# Editing a minibinder against a DUF1569 domain-containing protein

The target was a DUF1569 domain-containing protein from an unclassified Aquirufa.

Target sequence: MINKLAIQLREMQELSEKWEHKNPCISAESVGWHLLHNLQVINGVIAGLAASDPSTYSPKASFTKWLILLTKKIPRGKAQAPKSAMPKQIHKAELDAALDRASLSILNLLNQSANQFFTHPMFGDLNTRLTKRFLWIHTEHHLKIVRDMLADHNPEITQ

Starting binder sequence: NDLMEDPEATREFLEPAMREMVKAFKAAGGGSLEEMKAMVRNLAKKMVGNDPEELEDIEDILEGPYDVEMAEYLAAQ

Co-folded model of the target and the binder:
């Protein structure tokens, strides 16, 4: 049985070798930032899911939830400055540690009870299946950005 | 940019699609949340076909009462 998140993790591991690449026409952030940010989301969301109390599950309808989860696409923002107005410095060791942790987190997610949930700031309570769906969508969003950044043939050799 | 970490920016970016969805629902004579869910369910099923995991996810996505944002948006229309 193939887990879609595990396939995405392997691609993130491969792309992590290009962690320093930048392409400001596509994103204000480096490849390493996109990968680390996404891995931190994976690790944090799975930890929150595992800690949830099933008896408090209370999902809500919203247009934003419907649009994103049904279409499986997060719209890209403009290539803007980072939230803090300065890009975060990325260290390869931090990225490697996040990759290693994500391997364990994804294994735990595959074994997680269907009755757990994660409270998303925008979508509210997502059960285990919808949490897996969200993580795939969010990961694919960042992977598409990274693939585009690398497909422009950044002149790393000439730098 | 990850719009999912900025709910206000994400809502603003998606607002035109939300407006078209509500407009289409009202043009079809819609009146209730459950009628809107039924319309969205039917459209989503056409998109996913017979995949059992996708079909189950649709029901979970539509689950629940209005949140405050949705209720306020519908009231303003």
């Amino acid at each position: 049985m193939i887990n879609k998140l595990a396939i995405q993790l392997r691609e993130m591991q491969e792309l992590s070798e290009k962690w320093e690449h930048k392409n400001p026409c596509i994103s204000a952030e480096s490849v390493g930032w996109h990968l680390l940010h996404n891995l931190q989301v994976i690790n944090g969301v799975i930890a929150g899911l595992a800690a949830s109390d099933p008896s408090t599950y209370s999902p809500k309808a919203s247009f934003t939830k419907w649009l994103i989860l049904l279409t499986k696409k997060i719209p890209r923002g403009k290539a803007q400055a980072p939230k803090s107005a300065m890009p975060k410095q990325i260290h390869k060791a931090e990225l490697d540690a996040a990759l290693d942790r994500a391997s364990l987190s994804i294994l735990n997610l595959l074994n997680q009870s269907a009755n757990q949930f994660f409270t998303h700031p925008m979508f509210g309570d997502l059960n285990t299946r919808l949490t897996k769906r969200f993580l795939w969508i969010h990961t694919e969003h960042h992977l598409k950005i990274v693939r585009d950044m690398l497909a422009d043939h950044n002149p790393e050799i000439t730098q | 940019n990850d719009l999912m970490e900025d709910p206000e920016a994400t809502r603003e970016f998606l607002e035109p699609a939300m407006r078209e969805m509500v407009k289409a629902f009202k043009a079809a004579g819609g009146g209730s949340l459950e009628e809107m869910k039924a319309m969205v369910r039917n459209l989503a099923k056409k998109m996913v076909g017979n995949d059992p995991e996708e079909l189950e996810d649709i029901e979970d996505i539509l689950e629940g009462p209005y949140d405050v944002e949705m209720a306020e948006y519908l009231a303003a229309q």

All structures and binding effects described here were predicted by computation, and none was measured.

## Design 1: D67Q

D67Q in the binder was predicted to weaken binding greatly. In the starting design, the first parent sequence, loop residue D67 lay against target K60 and shared a backbone hydrogen bond with target A61. The variant could not be placed reliably on the target. Glutamine has the same backbone groups, so its longer side chain may have fitted this close approach poorly.

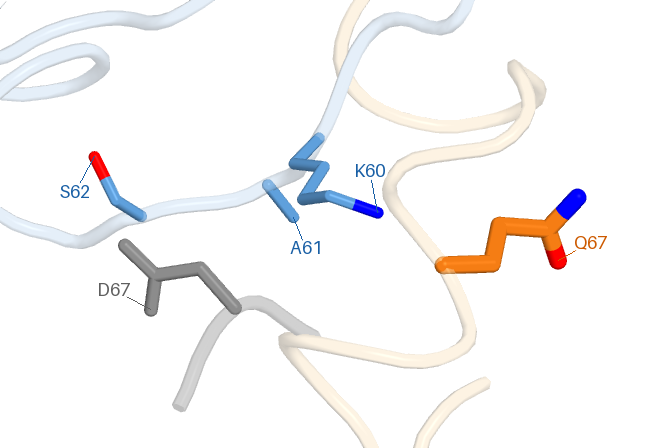
D67Q laid onto the parent's pose near target K60, A61 and S62, with the old side chain gray, the new one orange and target residues blue. Each close-up shows one of several predicted models, with close polar atoms joined by dashes; the text goes by what most predictions agree on, which may be fewer bonds.

## Design 2: L62V/G64V/D67I

When L62V/G64V/D67I was put into the binder, predicted affinity fell sharply, and no credible complex emerged. Binder L62, in helix 3, had rested on target W66, while G64 and D67 followed the target's P59–A61 loop. Branched side chains restrict backbone shape and may have distorted the binder's loop, though no edit could be singled out.

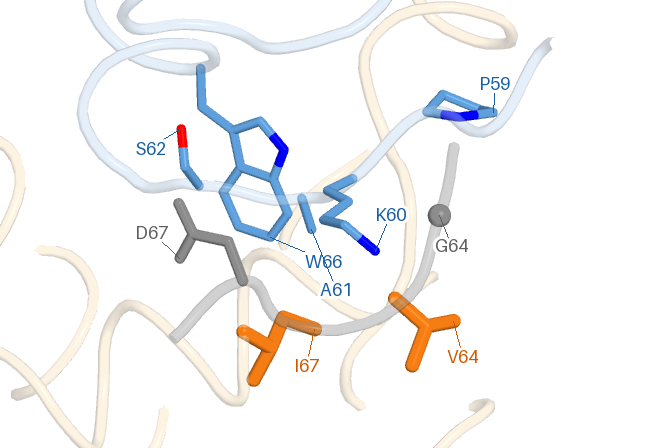
D67I and G64V laid onto the parent's pose beside target P59, K60 and A61.

## Design 3: D2S/I58L/E63D

For D2S/I58L/E63D, the computed verdict was little difference. Near the binder's N-terminus, serine gave up D2's hydrogen bonds to target H37, H138 and H142. The shorter D63 no longer bonded to target Y57 but stayed against P59, and L58 grazed target L70 as isoleucine had. The lost bonds seemed dispensable, and the parent sequence was kept.

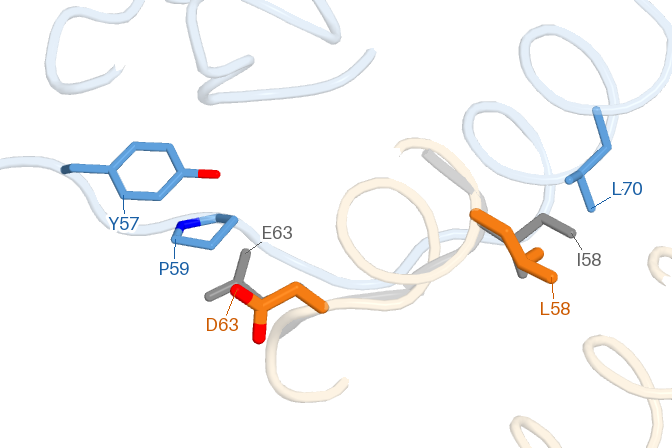
E63D and I58L with target Y57, P59 and L70.

## Design 4: F13A

After F13A, the binder was predicted to hold the target more tightly than the parent sequence did. Alanine in helix 1 still touched target P75, as the aromatic ring had, and binder M18 gained a contact with target L67. Removing bulk may have let the helix settle more closely, and alanine also suits a helical backbone. This design became the parent sequence.

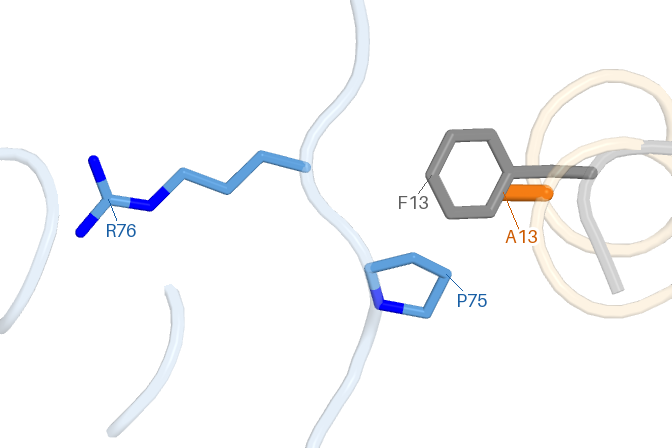
F13A beside target P75 and R76.

## Design 5: D2E/R11E/L74Q

D2E/R11E/L74Q in the binder weakened predicted binding. In the parent sequence, D2 only brushed target H37 and V41, R11 only brushed T64 and M122, and L74 had no lasting contact. None of their replacements engaged the target, yet the pose shifted. Helix 1 left target P75 and M122 at binder positions 10 and 13, and met target T71 and K73 further along. The charge reversal at position 11 may have contributed, but was not tested alone.

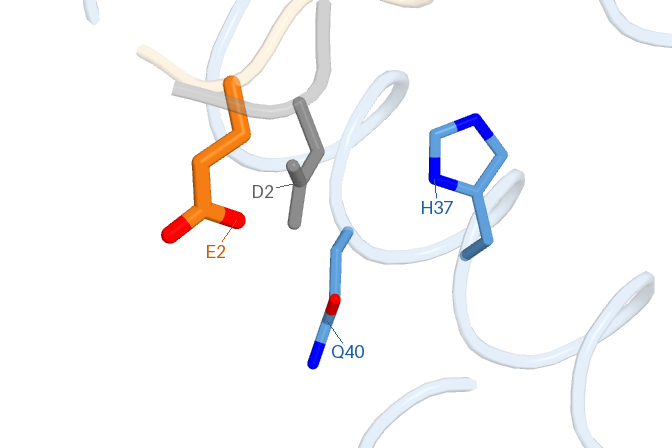
D2E near target H37 and Q40.

## Design 6: L3M/L33A/K37L

With L3M/L33A/K37L in the binder, predicted affinity held about level. Binder L3 had lain against target V41, V45, F118 and P121, whereas methionine occupied another largely hydrophobic patch that included I68, I74, M122 and F123. In helix 2, A33 lost touch with target W66, while L37 kept the contact lysine had made. The N-terminus seemed to have alternative resting places of similar value. The edits were not retained.

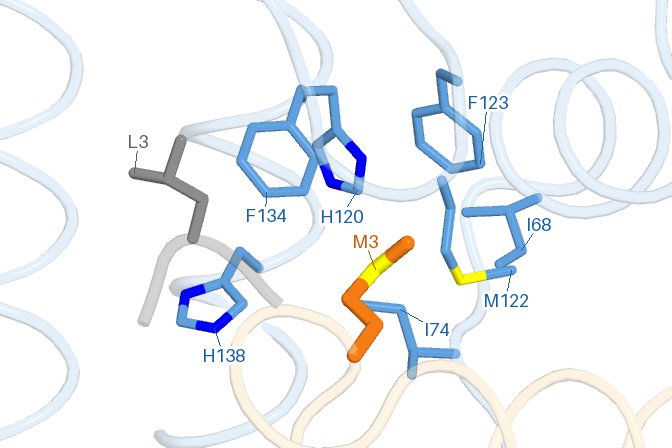
L3M among target I68, I74, M122, F123 and F134, with the old binder laid onto the new pose.

## Design 7: E56A

The prediction for E56A was essentially no change. Glutamate in helix 3 had formed a salt bridge with target R129, whereas alanine made only a backbone hydrogen bond to it. Binder D57 and D60 also paired with this arginine in the starting design, which may have made E56's charge redundant. The parent sequence stood.

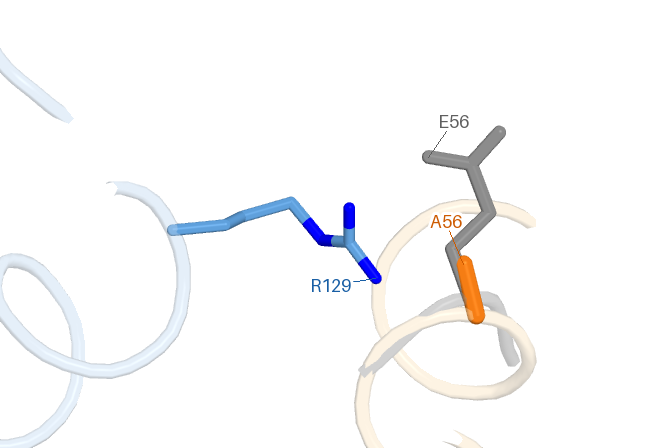
E56A beside target R129.

## Design 8: L14M/I61P

After L14M/I61P, the binder's predicted grip was far looser than that of the parent sequence, and its placement was uncertain. Binder L14 had nestled against target T64, L67, I68 and P75. I61 had fitted among target W66, L69, L70, L130 and R133, with its backbone hydrogen-bonded to W66. Proline lacks an amide hydrogen and disrupts helices, making it the likelier cause, although L14M was not tested separately.

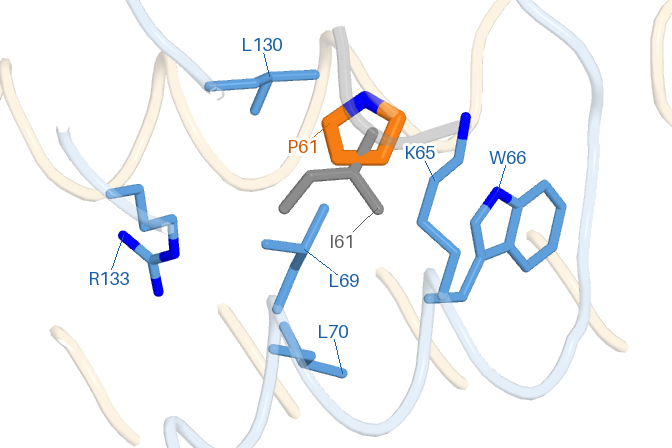
I61P with target W66, L69, L70, L130 and R133.

## Design 9: M4F/M18T/Y73H

M4F/M18T/Y73H in the binder left predicted binding much as it was. M4 had touched target H120, M122 and F123, and phenylalanine moved to a patch including V41, V45, F118 and F134, keeping H120. Binder T18 lost target L67, but it and H73 both stayed against F63. Either each edit was tolerated or gains offset losses, and none was carried forward.

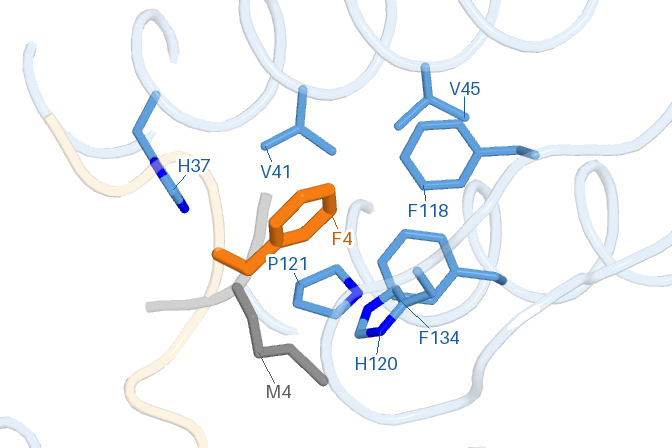
M4F among target V41, V45, F118, H120 and F134.

## Design 10: P7M/L33H

When P7M/L33H was introduced, predicted affinity fell. Binder P7, early in helix 1, had sat on target M122, while methionine reached H120, P121 and F134 instead. H33 lost leucine's contact with target W66. Alanine had lost it too in design 6 without an overall penalty, which cast some suspicion on removing the rigid proline, though histidine could have carried a cost of its own.

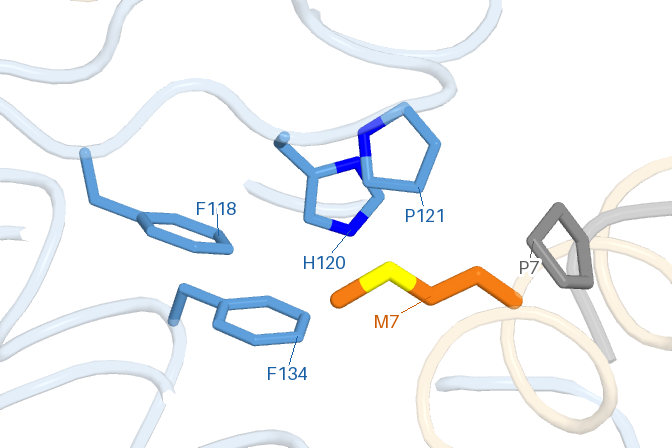
P7M near target H120, P121 and F134, with the old binder laid onto the new pose.

## Design 11: L33F

For L33F, the computed verdict was about even. The ring preserved leucine's contact with target W66 and extended to A61, while binder L14 lost its contact with target L67. Extra hydrophobic bulk at this point in helix 2 thus fitted without apparent benefit, and the parent sequence remained.

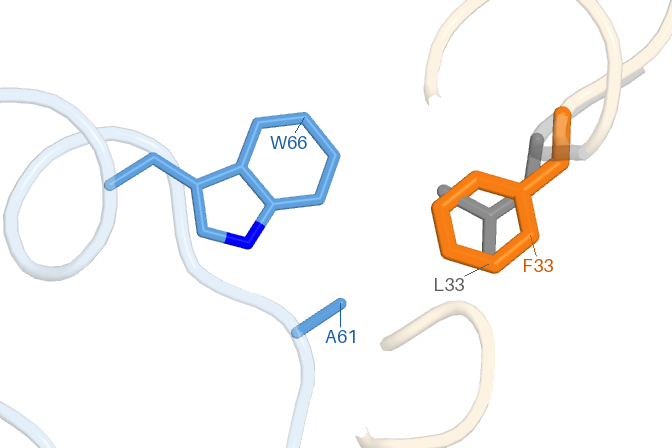
L33F beside target A61 and W66.

## Design 12: V40A/D57N/M70F

After V40A/D57N/M70F, the binder was predicted to hold on far more loosely than the parent sequence did. D57 in helix 3 had formed salt bridges with target R129 and R133, but neutral asparagine only touched and hydrogen-bonded to R129. In helix 4, F70 kept methionine's contacts with target A61, S62 and F63 but lost W66, which the smaller A40 still reached. Lost charge pairing and poorer packing around the tryptophan could both have mattered.

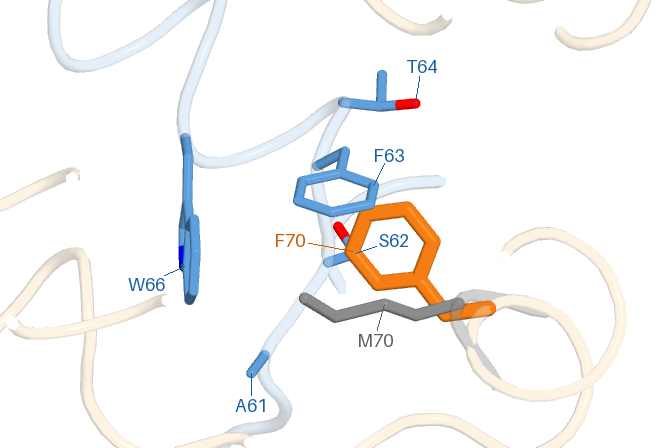
M70F with target A61, S62, F63 and W66.

## Design 13: K37L/I58R/I61E

K37L/I58R/I61E in the binder weakened predicted binding severely, leaving no dependable pose. K37L had been tolerated in design 6, which pointed toward the helix 3 edits. Glutamate put a charge where I61 had been surrounded by target W66, L69, L70 and L130, and burying a charge is usually costly. I58 had scarcely reached target L70, but arginine there might have disturbed the binder's own packing.

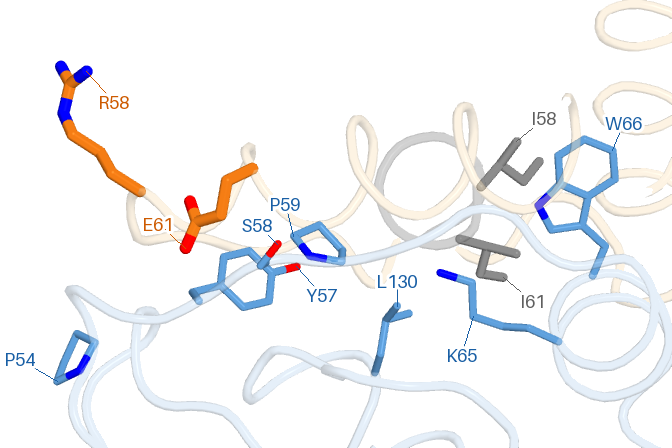
I61E and I58R laid onto the parent's pose near target K65, W66 and L130.

## Design 14: T10V/E20K/K37R

When T10V/E20K/K37R was put into the binder, predicted affinity rose. Valine kept threonine's contacts with target P75 and M122, presenting a methyl group in place of a hydroxyl, which plausibly suited these nonpolar partners. R37 lay on target W66 as lysine had, and position 20 stayed clear of the target. Elsewhere, binder Y66 met target W66, and binder E5 gained a hydrogen bond to target H37 while E63 lost its bond to Y57. The credit could not be divided, and all three edits entered the parent sequence.

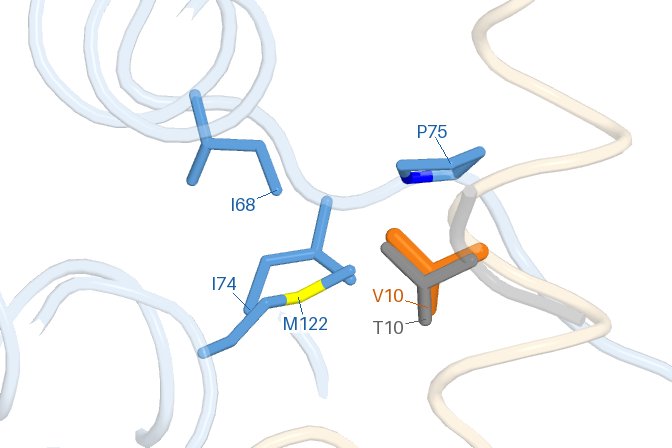
T10V with target I68, I74, P75 and M122.

## Design 15: E54D/I58E

The prediction for E54D/I58E was much worse. Binder D54 preserved glutamate's salt bridges with target K72 and R133, and E58 skimmed target L70 just as isoleucine had, so the contacts did not explain the loss. Position 58 had accepted leucine, while both designs that charged it fared badly. It may need to be hydrophobic, although it was never edited alone.

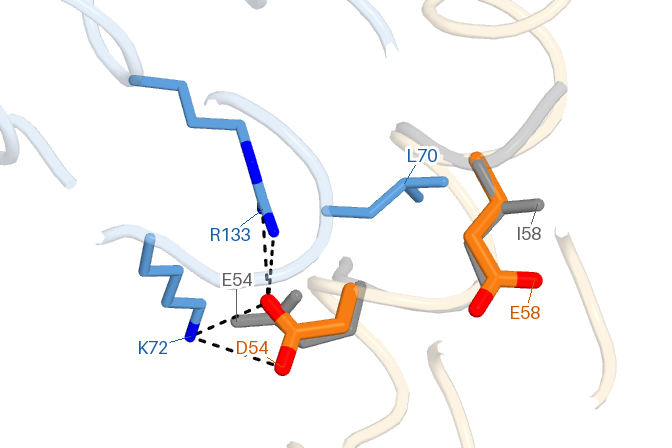
E54D and I58E near target L70, K72 and R133.

## Design 16: D57F/P65V

After D57F/P65V, the binder's modelled hold was far weaker than that of the parent sequence, with no trustworthy bound arrangement. Phenylalanine could not replace D57's salt bridges to target R129 and R133. Valine removed a proline that may have shaped the binder's loop for its backbone hydrogen bond to target A61. Either edit could have been responsible, though the result echoed the loss of D57's charge in design 12.

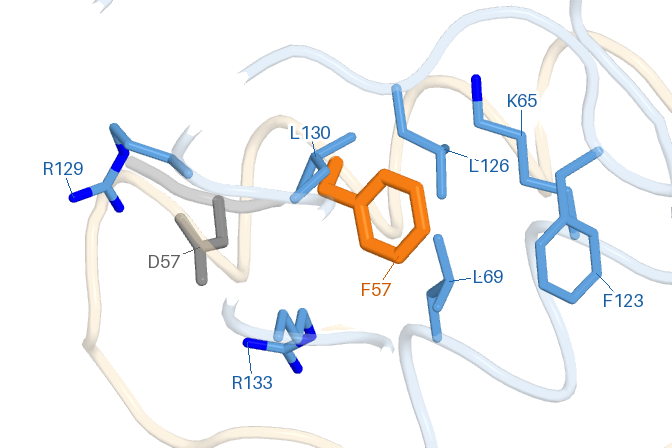
D57F laid onto the parent's pose among target R129, L130 and R133.

## Design 17: V10I/M36F

V10I/M36F in the binder was predicted to strengthen binding. In helix 2, M36 had touched only target F63, whereas phenylalanine reached both F63 and W66. I10 stayed on target M122 but left P75, and binder L74 regained contact with target F63. Fuller packing around the target's aromatic rings was a plausible reason, though the edits were not separated. Both passed into the parent sequence.

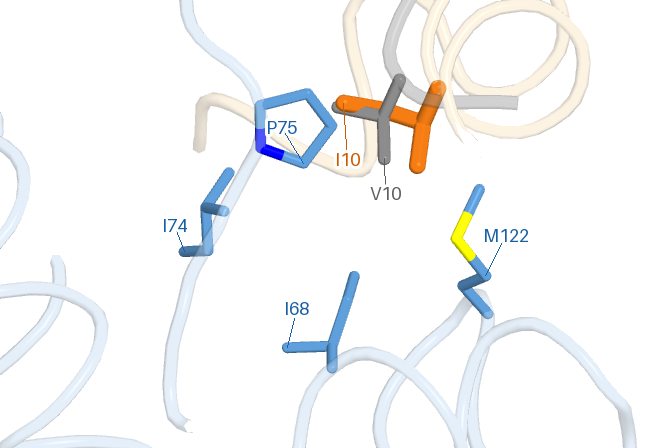
V10I with target I68, I74, P75 and M122.

## Design 18: D60E/D67A/A71R

With D60E/D67A/A71R in the binder, predicted affinity barely moved. E60 kept aspartate's hydrogen bond to target N127 and its contact with L130, but lost the salt bridge to R129. A67 left target S62 yet retained the backbone bond to A61, and position 71 stayed off the target. Set beside designs 1 and 2, this suggested that small size mattered more than charge at position 67. The parent sequence was unchanged.

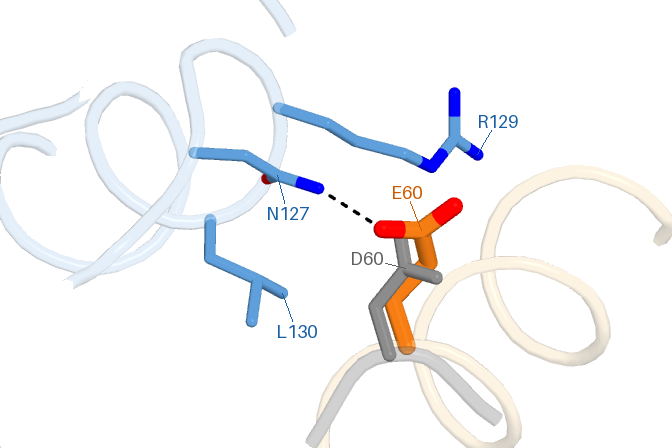
D60E with target N127, R129 and L130.

## Design 19: L74K

For L74K, the computed verdict was far worse. Leucine in helix 4 had rested against target F63, and lysine made no lasting contact. A charged side chain probably suited this aromatic surface poorly. Glutamine here had also been part of a predicted decline in design 5, when L74 was not steadily touching the target, so leucine may have supported the binder's fold as well.

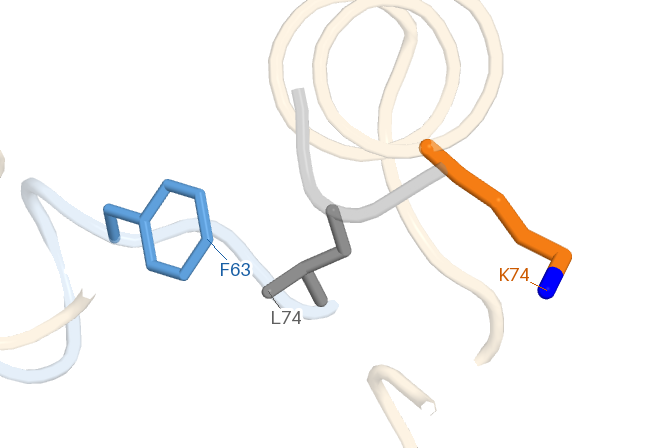
L74K beside target F63.

## The resulting binder and the target's preferences

The best overall was design 17, which carried T10I/F13A/E20K/M36F/K37R. It had a confidently modelled interface and was predicted to bind far better than the starting design.

Final binder sequence: NDLMEDPEAIREALEPAMRKMVKAFKAAGGGSLEEFRAMVRNLAKKMVGNDPEELEDIEDILEGPYDVEMAEYLAAQ

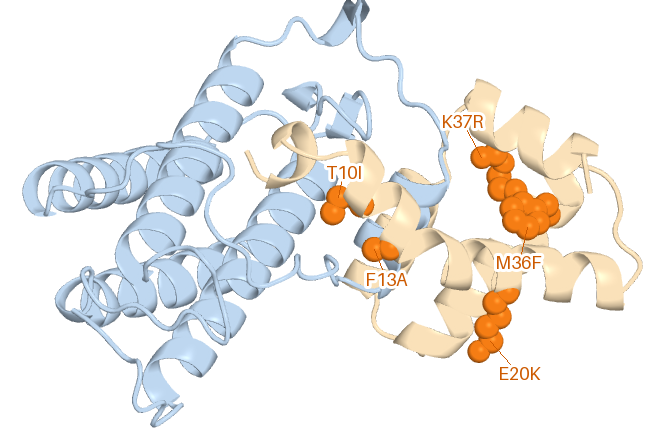
The whole final complex, with the target pale blue, the binder pale orange and side chains that differ from the start as orange spheres.

The predictions favored hydrophobic cover for the target helix bearing F63, W66, L67 and L70. Binder L14, M21, F36, V40, I61, L62, M70 and L74 supplied much of it. Along helix 1, they favored a small residue at position 13, facing target P75, and a branched nonpolar one at position 10, facing M122. Beside this surface, binder acids met target K72, R129 and R133. D57 appeared the most important to keep, while the salt bridges of E56 and D60 could each be spared. The binder's loop ran backbone to backbone with target A61 and seemed to need a compact residue, aspartate or alanine, at position 67.

The clearest edits to avoid, each tested alone, were glutamine at binder position 67 and lysine at 74. Combined edits also argued against charge at 58 or 61, proline at 61, a neutral residue at 57, and valine in place of G64 or P65. Rearranging the N-terminal contacts or adding bulk at position 33 brought no predicted gain.